Target, ATP synthase subunit alpha from Archaea (possibly a single domain of it): MSAEIFKVAGPVVVATGMDAQMYDVVYVGKEELMGEVIQIEGEKSYIQVYEDTTGVKPGEPVKKHRTTTIRRTRSGPTRLDL

Starting antibody Fv: VH: QVQLQESGPGLVKPSETLSLTCTVSGFSVSSSDWHWVRQAPGKGLEWLGVIDPGGNTNYNTPFTSRLTISVDTSKNQFSLKLSSVTAADTAVYYCARFHLRTLDHWGQGTLVTVSS VL: EIVLTQSPDFQSVTPKEKVTITCRASQSVVLLLHWYQQKPDQSPKLLIKHAKKPASGIPSRFSGSGSGTDFTLTINSLEAEDAATYYCQQSSSSPYTFGQGTKLEIK

Modelled complex:
Amino acid sequence: MSAEIFKVAGPVVVATGMDAQMYDVVYVGKEELMGEVIQIEGEKSYIQVYEDTTGVKPGEPVKKHRTTTIRRTRSGPTRLDL
Amino acid sequence: QVQLQESGPGLVKPSETLSLTCTVSGFSVSSSDWHWVRQAPGKGLEWLGVIDPGGNTNYNTPFTSRLTISVDTSKNQFSLKLSSVTAADTAVYYCARFHLRTLDHWGQGTLVTVSS
Amino acid sequence: EIVLTQSPDFQSVTPKEKVTITCRASQSVVLLLHWYQQKPDQSPKLLIKHAKKPASGIPSRFSGSGSGTDFTLTINSLEAEDAATYYCQQSSSSPYTFGQGTKLEIK
């Protein structure tokens, strides 16, 4: 999934184009700052970034973390990905 | 303001089911993931499992066949059942809130002793 | 399953000394390594989150460092109330395992 930053609001980054689930761990921007999806609103994913977001700009990439998380999709069993 | 409190029987007979409830106050059980952790006397912390508000769970590998975690949104509670207990299951059991990938609030813990 | 190995298991220390506790992960957890403090007869308390960030209300003498597989908890100028057991935990991949613990005692 190719996603990019729509807006930076302090420690929160808003991304579009990401097929994300709540609480997915993601990498934000060129520096690949680690964060977590805390809200999904239509096509926008709101990401709480764990690190300082100084210098992160709209248009920079966002990508999912390779390790598994708890998924809040569908009524199937919880999945683990590496 | 977020408070968690474990409750349930302190003594359980071998081969029976250990059943505990965590009552959450000051925060909705529907707004976070919830964990159970235990600690045998004199031993370290052992992660047991997690439940999300949708009822999805992950359990630590040794417990996958015996452990059930459930949530009751009407009572703002989540629960643990551990079947077929032995003396090895004697421990203090903690419930905890999962926030931003950390366990940021813990209950006081409740000792469960497995004994005849 | 990610195994966390702490070192040392036990340390007896003098007040005002610098204390270093390490945690090694069997595979990378990036920054998803956290430290908890458990005083005798108490519940664990979140101390350091995301490898490096002190939790709210944590004294400045506590710091964390590391990323990937090697992590360190440092207590600069140990105080008597710091006598406790310290645990690392990873939340990168379920099961969200704990290290075996490091017990600190005051001489």

The site combines strand residues, including Y23, V25, M34, E36 and Q48, with loop residues Y50 and E51 and parts of the stretch from H65 onward. Target residues have no prefix, while H: and L: mark the binder's heavy and light chains, each numbered sequentially. Every structure and binding outcome here comes from computation, not measurement. Each design edits the template, meaning the best design so far.

L:S92, in CDR-L3, has no steady contact with the target. Does L:S92→D improve complementarity at the interface?

Result: Yes, predicted binding improves, and the edit joins the template. The pose shifts, and the aspartate forms a hydrogen bond to H65 and a salt bridge with R66. Pairing a negative charge with that arginine probably accounts for the gain.

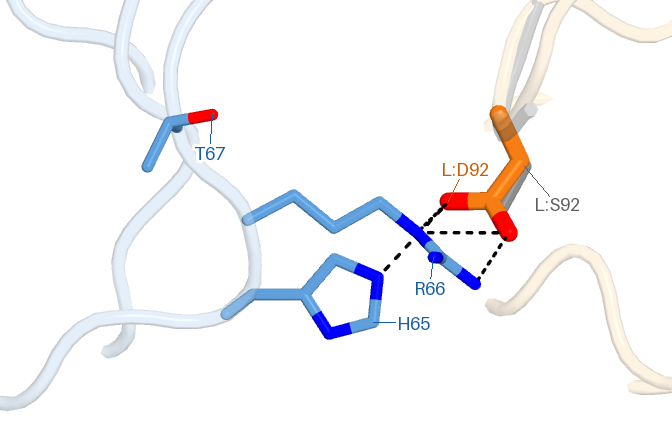
L:S92→D beside H65, R66 and T67, with the old side chain gray, the new one orange and target residues blue. In every panel, a dashed line is a polar contact in that particular model; some don't hold up in repeat predictions, and the text doesn't count them.

H:R101, in CDR-H3, grazes Y23, V25, E36, Y50, T68 and T69. H:R101→L: keep or toss, binding-wise?

Result: Toss; predicted binding worsens sharply. The variant cannot be placed on the target with confidence. Arginine's reach and its positive charge near E36 may matter more than its light contacts suggest.

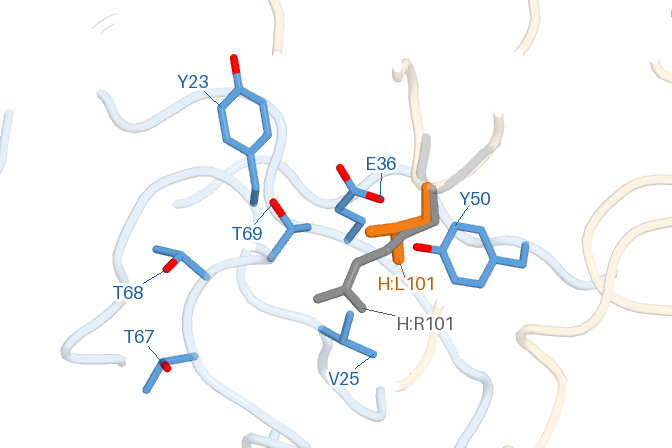
H:R101→L, laid onto the template's pose, with target residues including Y23, V25, E36 and Y50.

L:L31, in CDR-L1, rests against M34 and E51. Is L:L31→H a gain-of-affinity substitution?

Result: No, it greatly reduces predicted affinity. No reliable pose emerges, so any reason is tentative, but a polar ring may be a poor substitute for leucine against the nonpolar side chain of M34.

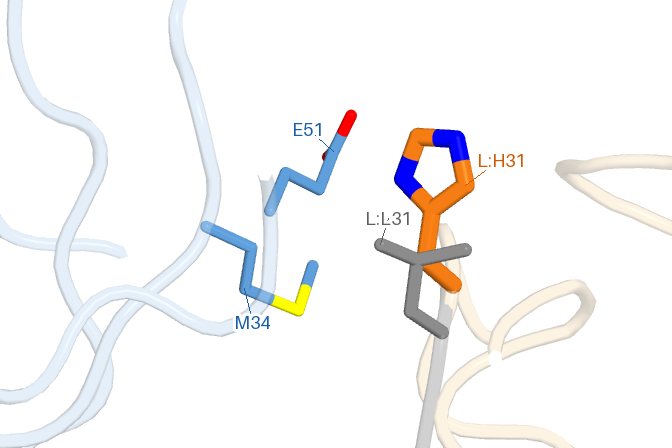
L:L31→H with target residues M34 and E51.

L:Y96, in CDR-L3, only brushes T69 and I70. Is the L:Y96→W variant predicted to bind the target more strongly?

Result: Yes, it appears to bind more strongly, and it becomes the template. The tryptophan itself just skims T69, but H:D33 now packs against Y23, and H:F98 against Y23 and E36. The benefit looks indirect, with the larger ring perhaps helping to seat the heavy-chain loops.

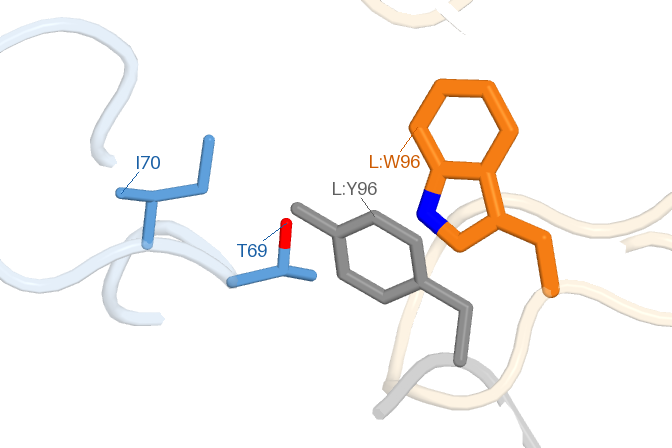
L:Y96→W with target residues T69 and I70.

L:V30, in CDR-L1, sits against M34 and H65. Does L:V30→L improve the fit with the target?

Result: No, modelled binding becomes much worse. Leucine touches the same residues, but H:F98 loses E36 and L:D92 loses a backbone hydrogen bond with R66. The extra carbon may crowd a snug spot and disturb contacts farther away.

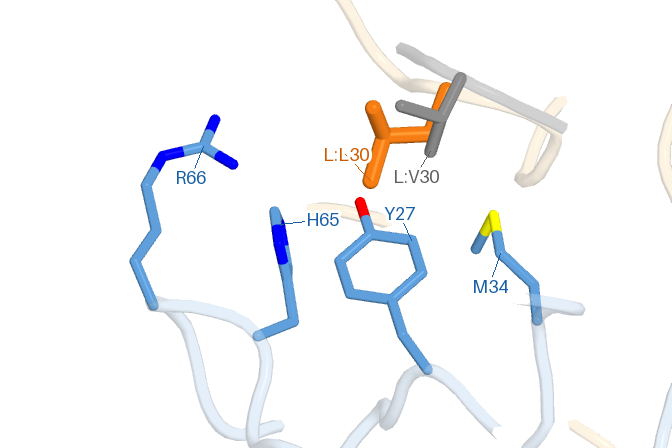
L:V30→L with target residues Y27, M34, H65 and R66.

L:D92 hydrogen-bonds to H65 and holds R66 through a salt bridge and a backbone hydrogen bond. L:D92→H: keep or toss?

Result: Toss; predicted binding worsens. In a shifted pose, histidine still bonds to H65 and leans on T67, but the links to R66 disappear and H:F98 leaves E36. This supports the idea that a negative charge is useful here.

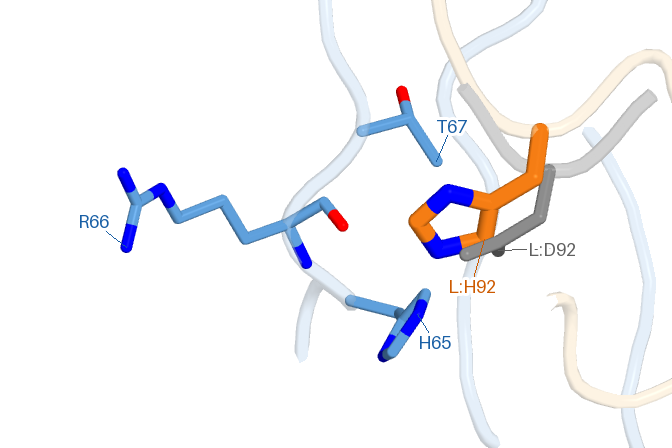
L:D92→H with target residues H65, R66 and T67.

H:N56, in CDR-H2, lies against I70. Is H:N56→S a gain-of-affinity edit?

Result: No, computed affinity is about the same, and the template keeps asparagine. The shorter serine makes only glancing contact with I70, R71 and T73, which suggests that the original packing contributes little.

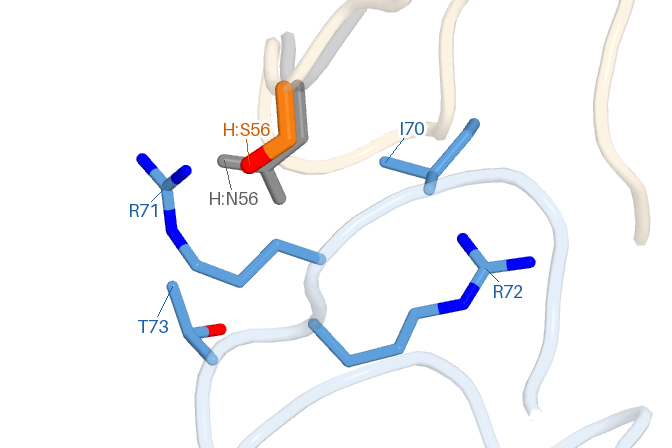
H:N56→S with target residues I70, R71, R72 and T73.

H:L100, in CDR-H3, packs against Q48. Is the H:L100→R variant predicted to bind more strongly?

Result: No, it is predicted to bind far more weakly. Arginine keeps Q48, reaches I38 and hydrogen-bonds to the backbone of R79, while H:F98 loses E36. A long, charged side chain may fit poorly against these strands, at a cost the added contacts do not repay.

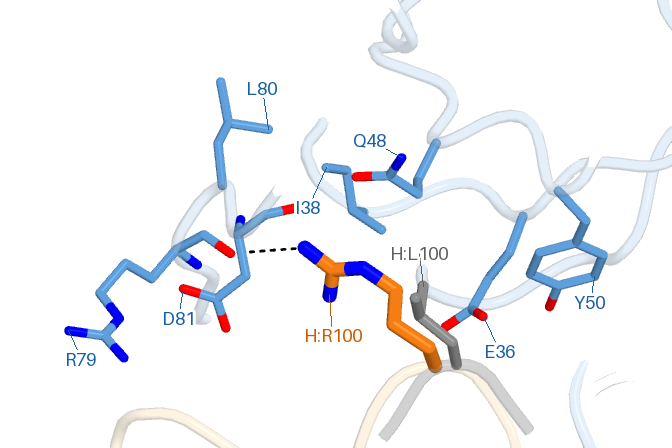
H:L100→R with target residues including E36, I38, Q48 and R79.

H:D33, in CDR-H1, touches Y23 and forms a salt bridge with R72. Does H:D33→P improve complementarity?

Result: Yes, predicted binding improves, and the edit is carried forward. The salt bridge goes and the pose shifts, leaving proline against Y23 and L82. H:V50 gains L80 and L82, and H:D52 gains L80, although L:V30 loses H65. The compact, nonpolar ring probably suits the leucines at the target's C-terminus better than a carboxylate does.

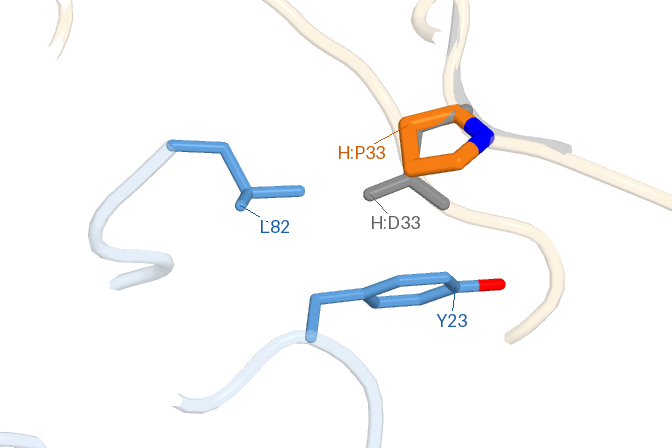
H:D33→P with target residues Y23 and L82, the earlier binder laid onto the new pose.

H:H35, in CDR-H1, makes no lasting contact with the target. H:H35→M: keep or toss, binding-wise?

Result: Toss; modelled binding worsens. Methionine also lacks a steady contact, yet the pose moves. H:V50 and H:D52 meet I70 and H:N56 meets R71, while H:P33 loses L82 and H:V50 loses L80 and L82. The histidine may help shape the surface that receives those leucines.

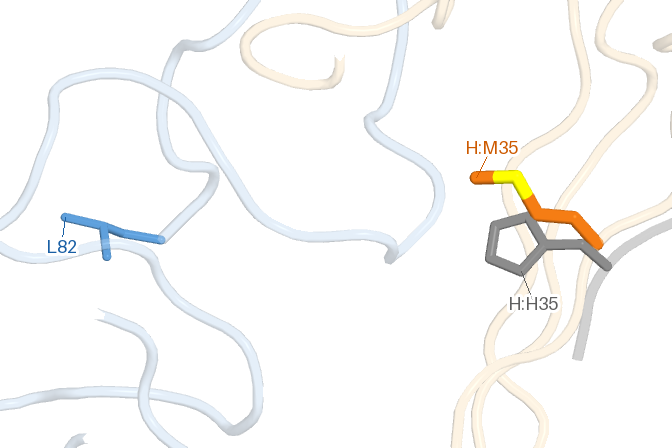
H:H35→M with target residue L82.

In the current template, H:L100 nestles against E36, Q48 and Y50. Is H:L100→Y a gain-of-affinity substitution?

Result: No, predicted affinity falls steeply. Tyrosine contacts I38 and Q48, giving up E36 and Y50. Elsewhere L:L31 loses M34, though H:R101 gains a hydrogen bond to the Y23 backbone and L:D92 packs against H65. Like arginine, tyrosine seems too large to sit where leucine does.

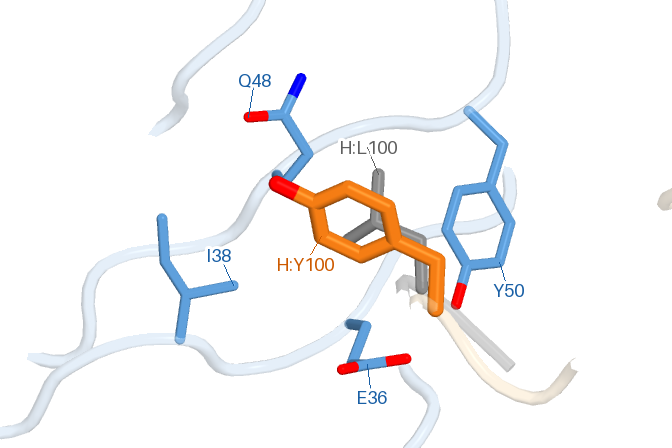
H:L100→Y with target residues E36, I38, Q48 and Y50.

L:L31 still lies against M34 and E51. Is the L:L31→F variant predicted to bind the target more strongly?

Result: No, it is expected to bind more weakly. Phenylalanine retains both partners and adds Y50, and H:R101 gains a hydrogen bond to the Y23 backbone, so the contacts do not explain the loss. Taken with the histidine design, it suggests that rings suit this position poorly, a polar ring especially so.

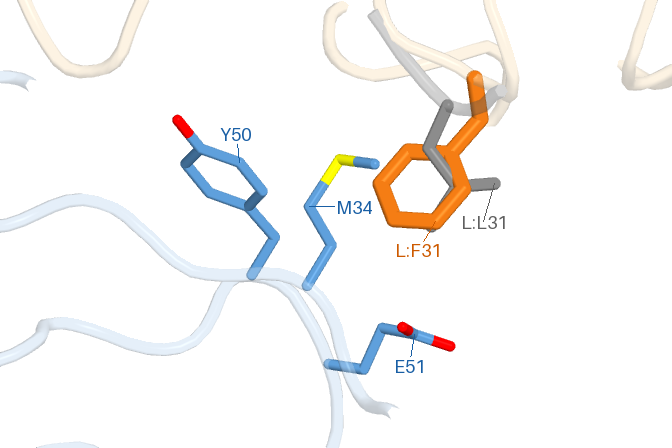
L:L31→F with target residues M34, Y50 and E51.

H:N58, in CDR-H2, rests on L80 and hydrogen-bonds to its backbone. Does H:N58→S improve complementarity at the interface?

Result: No, predicted binding is essentially unchanged, and the template stays as it is. Serine makes the same contacts with L80, and H:R101 picks up a hydrogen bond to the Y23 backbone. Either small polar side chain seems able to do this job.

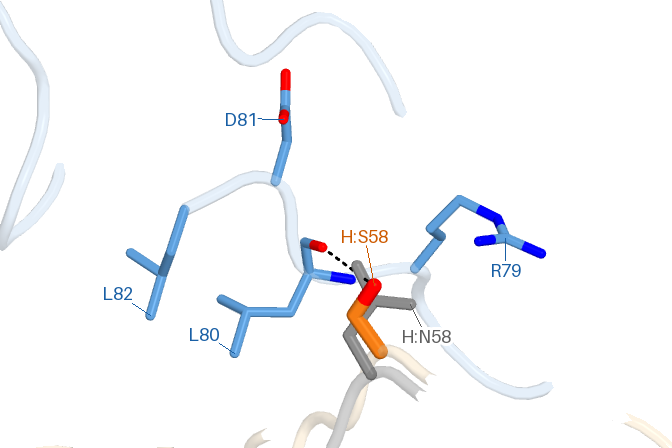
H:N58→S with target residues R79, L80, D81 and L82.

H:D52, also in CDR-H2, leans on L80. H:D52→M: keep or toss?

Result: Either. Computed binding is about the same, so aspartate stays. The pose shifts and methionine settles against Y23 and L82. H:T57 hydrogen-bonds to S75, and H:N58 touches T78 and bonds to the L82 backbone. However, H:P33 loses L82 and H:V50 loses L80 and L82, so gains and losses plausibly cancel.

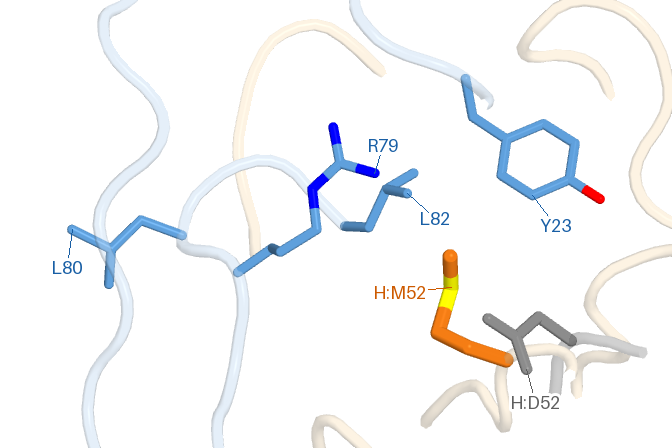
H:D52→M with target residues Y23, R79, L80 and L82.

L:H50, in CDR-L2, packs against the target's Y50. Is L:H50→F a gain-of-affinity edit?

Result: No, predicted affinity hardly moves, and histidine is retained. Phenylalanine meets the same tyrosine, which suggests that this contact depends more on a flat ring than on histidine's polar atoms.

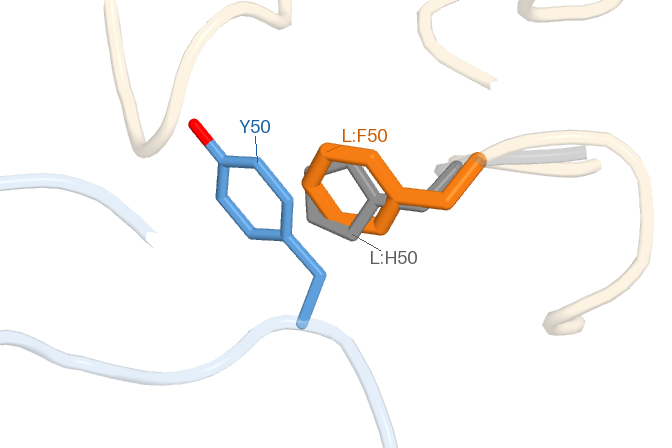
L:H50→F with target residue Y50.

H:T57, in CDR-H2, has only faint contact with L80. Is the H:T57→D variant predicted to bind more strongly?

Result: No, its predicted binding is comparable, and the edit is not adopted. Aspartate brushes T73, R74 and L80. H:R101 gains a hydrogen bond to the Y23 backbone, while H:V50 loses L80 and L:W96 loses a hydrogen bond to the L82 backbone. The position may be too peripheral for its charge to matter much.

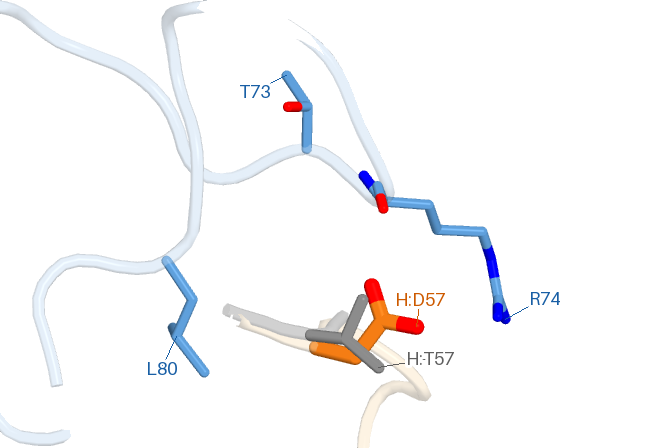
H:T57→D with target residues T73, R74 and L80.

H:R101 now rests on V25 and makes a backbone hydrogen bond with E36. Does H:R101→Y improve complementarity with the target?

Result: No, predicted binding is far worse, and there is no dependable pose to inspect. Since neither tyrosine nor leucine can stand in for it, arginine probably matters for its charge, its flexible length or both.

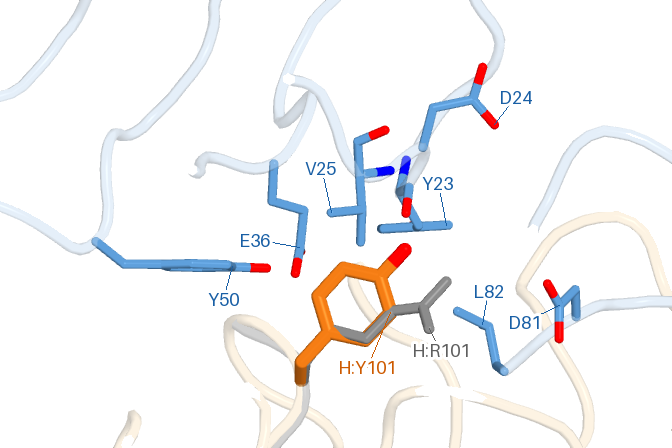
H:R101→Y, laid onto the template's pose, with target residues including Y23, V25, E36 and Y50.

The best design overall is L:S92→D/L:Y96→W/H:D33→P. It is predicted to bind far better than the starting Fv, and its interface is modelled with confidence.

Its sequence: VH: QVQLQESGPGLVKPSETLSLTCTVSGFSVSSSPWHWVRQAPGKGLEWLGVIDPGGNTNYNTPFTSRLTISVDTSKNQFSLKLSSVTAADTAVYYCARFHLRTLDHWGQGTLVTVSS VL: EIVLTQSPDFQSVTPKEKVTITCRASQSVVLLLHWYQQKPDQSPKLLIKHAKKPASGIPSRFSGSGSGTDFTLTINSLEAEDAATYYCQQSDSSPWTFGQGTKLEIK

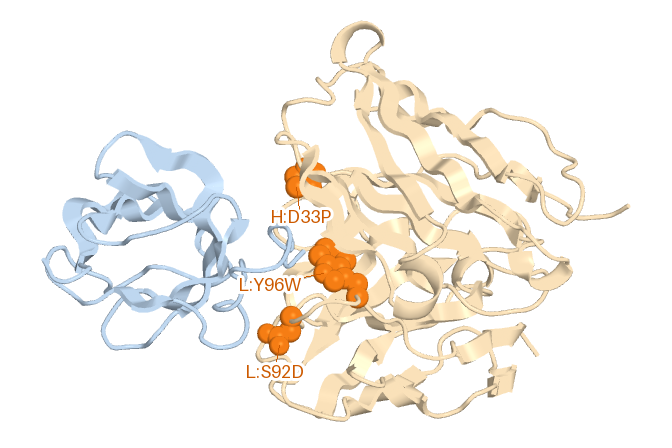
The whole final complex, with the target pale blue, the binder pale orange and side chains that differ from the start as orange spheres.

The predictions favor closely sized aliphatic side chains over the target's strands and the adjoining loop: H:L100 on E36, Q48 and Y50, and L:V30, L:L31 and the unedited L:L32 around M34. They also favor arginine at H:101, beside V25 and E36. For Y23 and the C-terminal L80 and L82, the preferred surface is largely nonpolar, built from H:P33, H:V50, H:F98 and L:W96, with H:H35 apparently supporting it. Aspartate is the best residue tried at L:92, where it keeps its hydrogen bond to H65, although the R66 salt bridge is absent from the final pose.

There is more freedom at H:52, H:56 and H:57, while H:58 accepts asparagine or serine and L:50 accepts histidine or phenylalanine. The predictions argue against enlarging L:V30 or H:L100, putting a ring at L:31, exchanging H:H35 for methionine, or replacing the charged H:R101 or L:D92. At this site, a side chain that fits and preserves the surrounding contacts tends to fare better than one that simply reaches more of the target.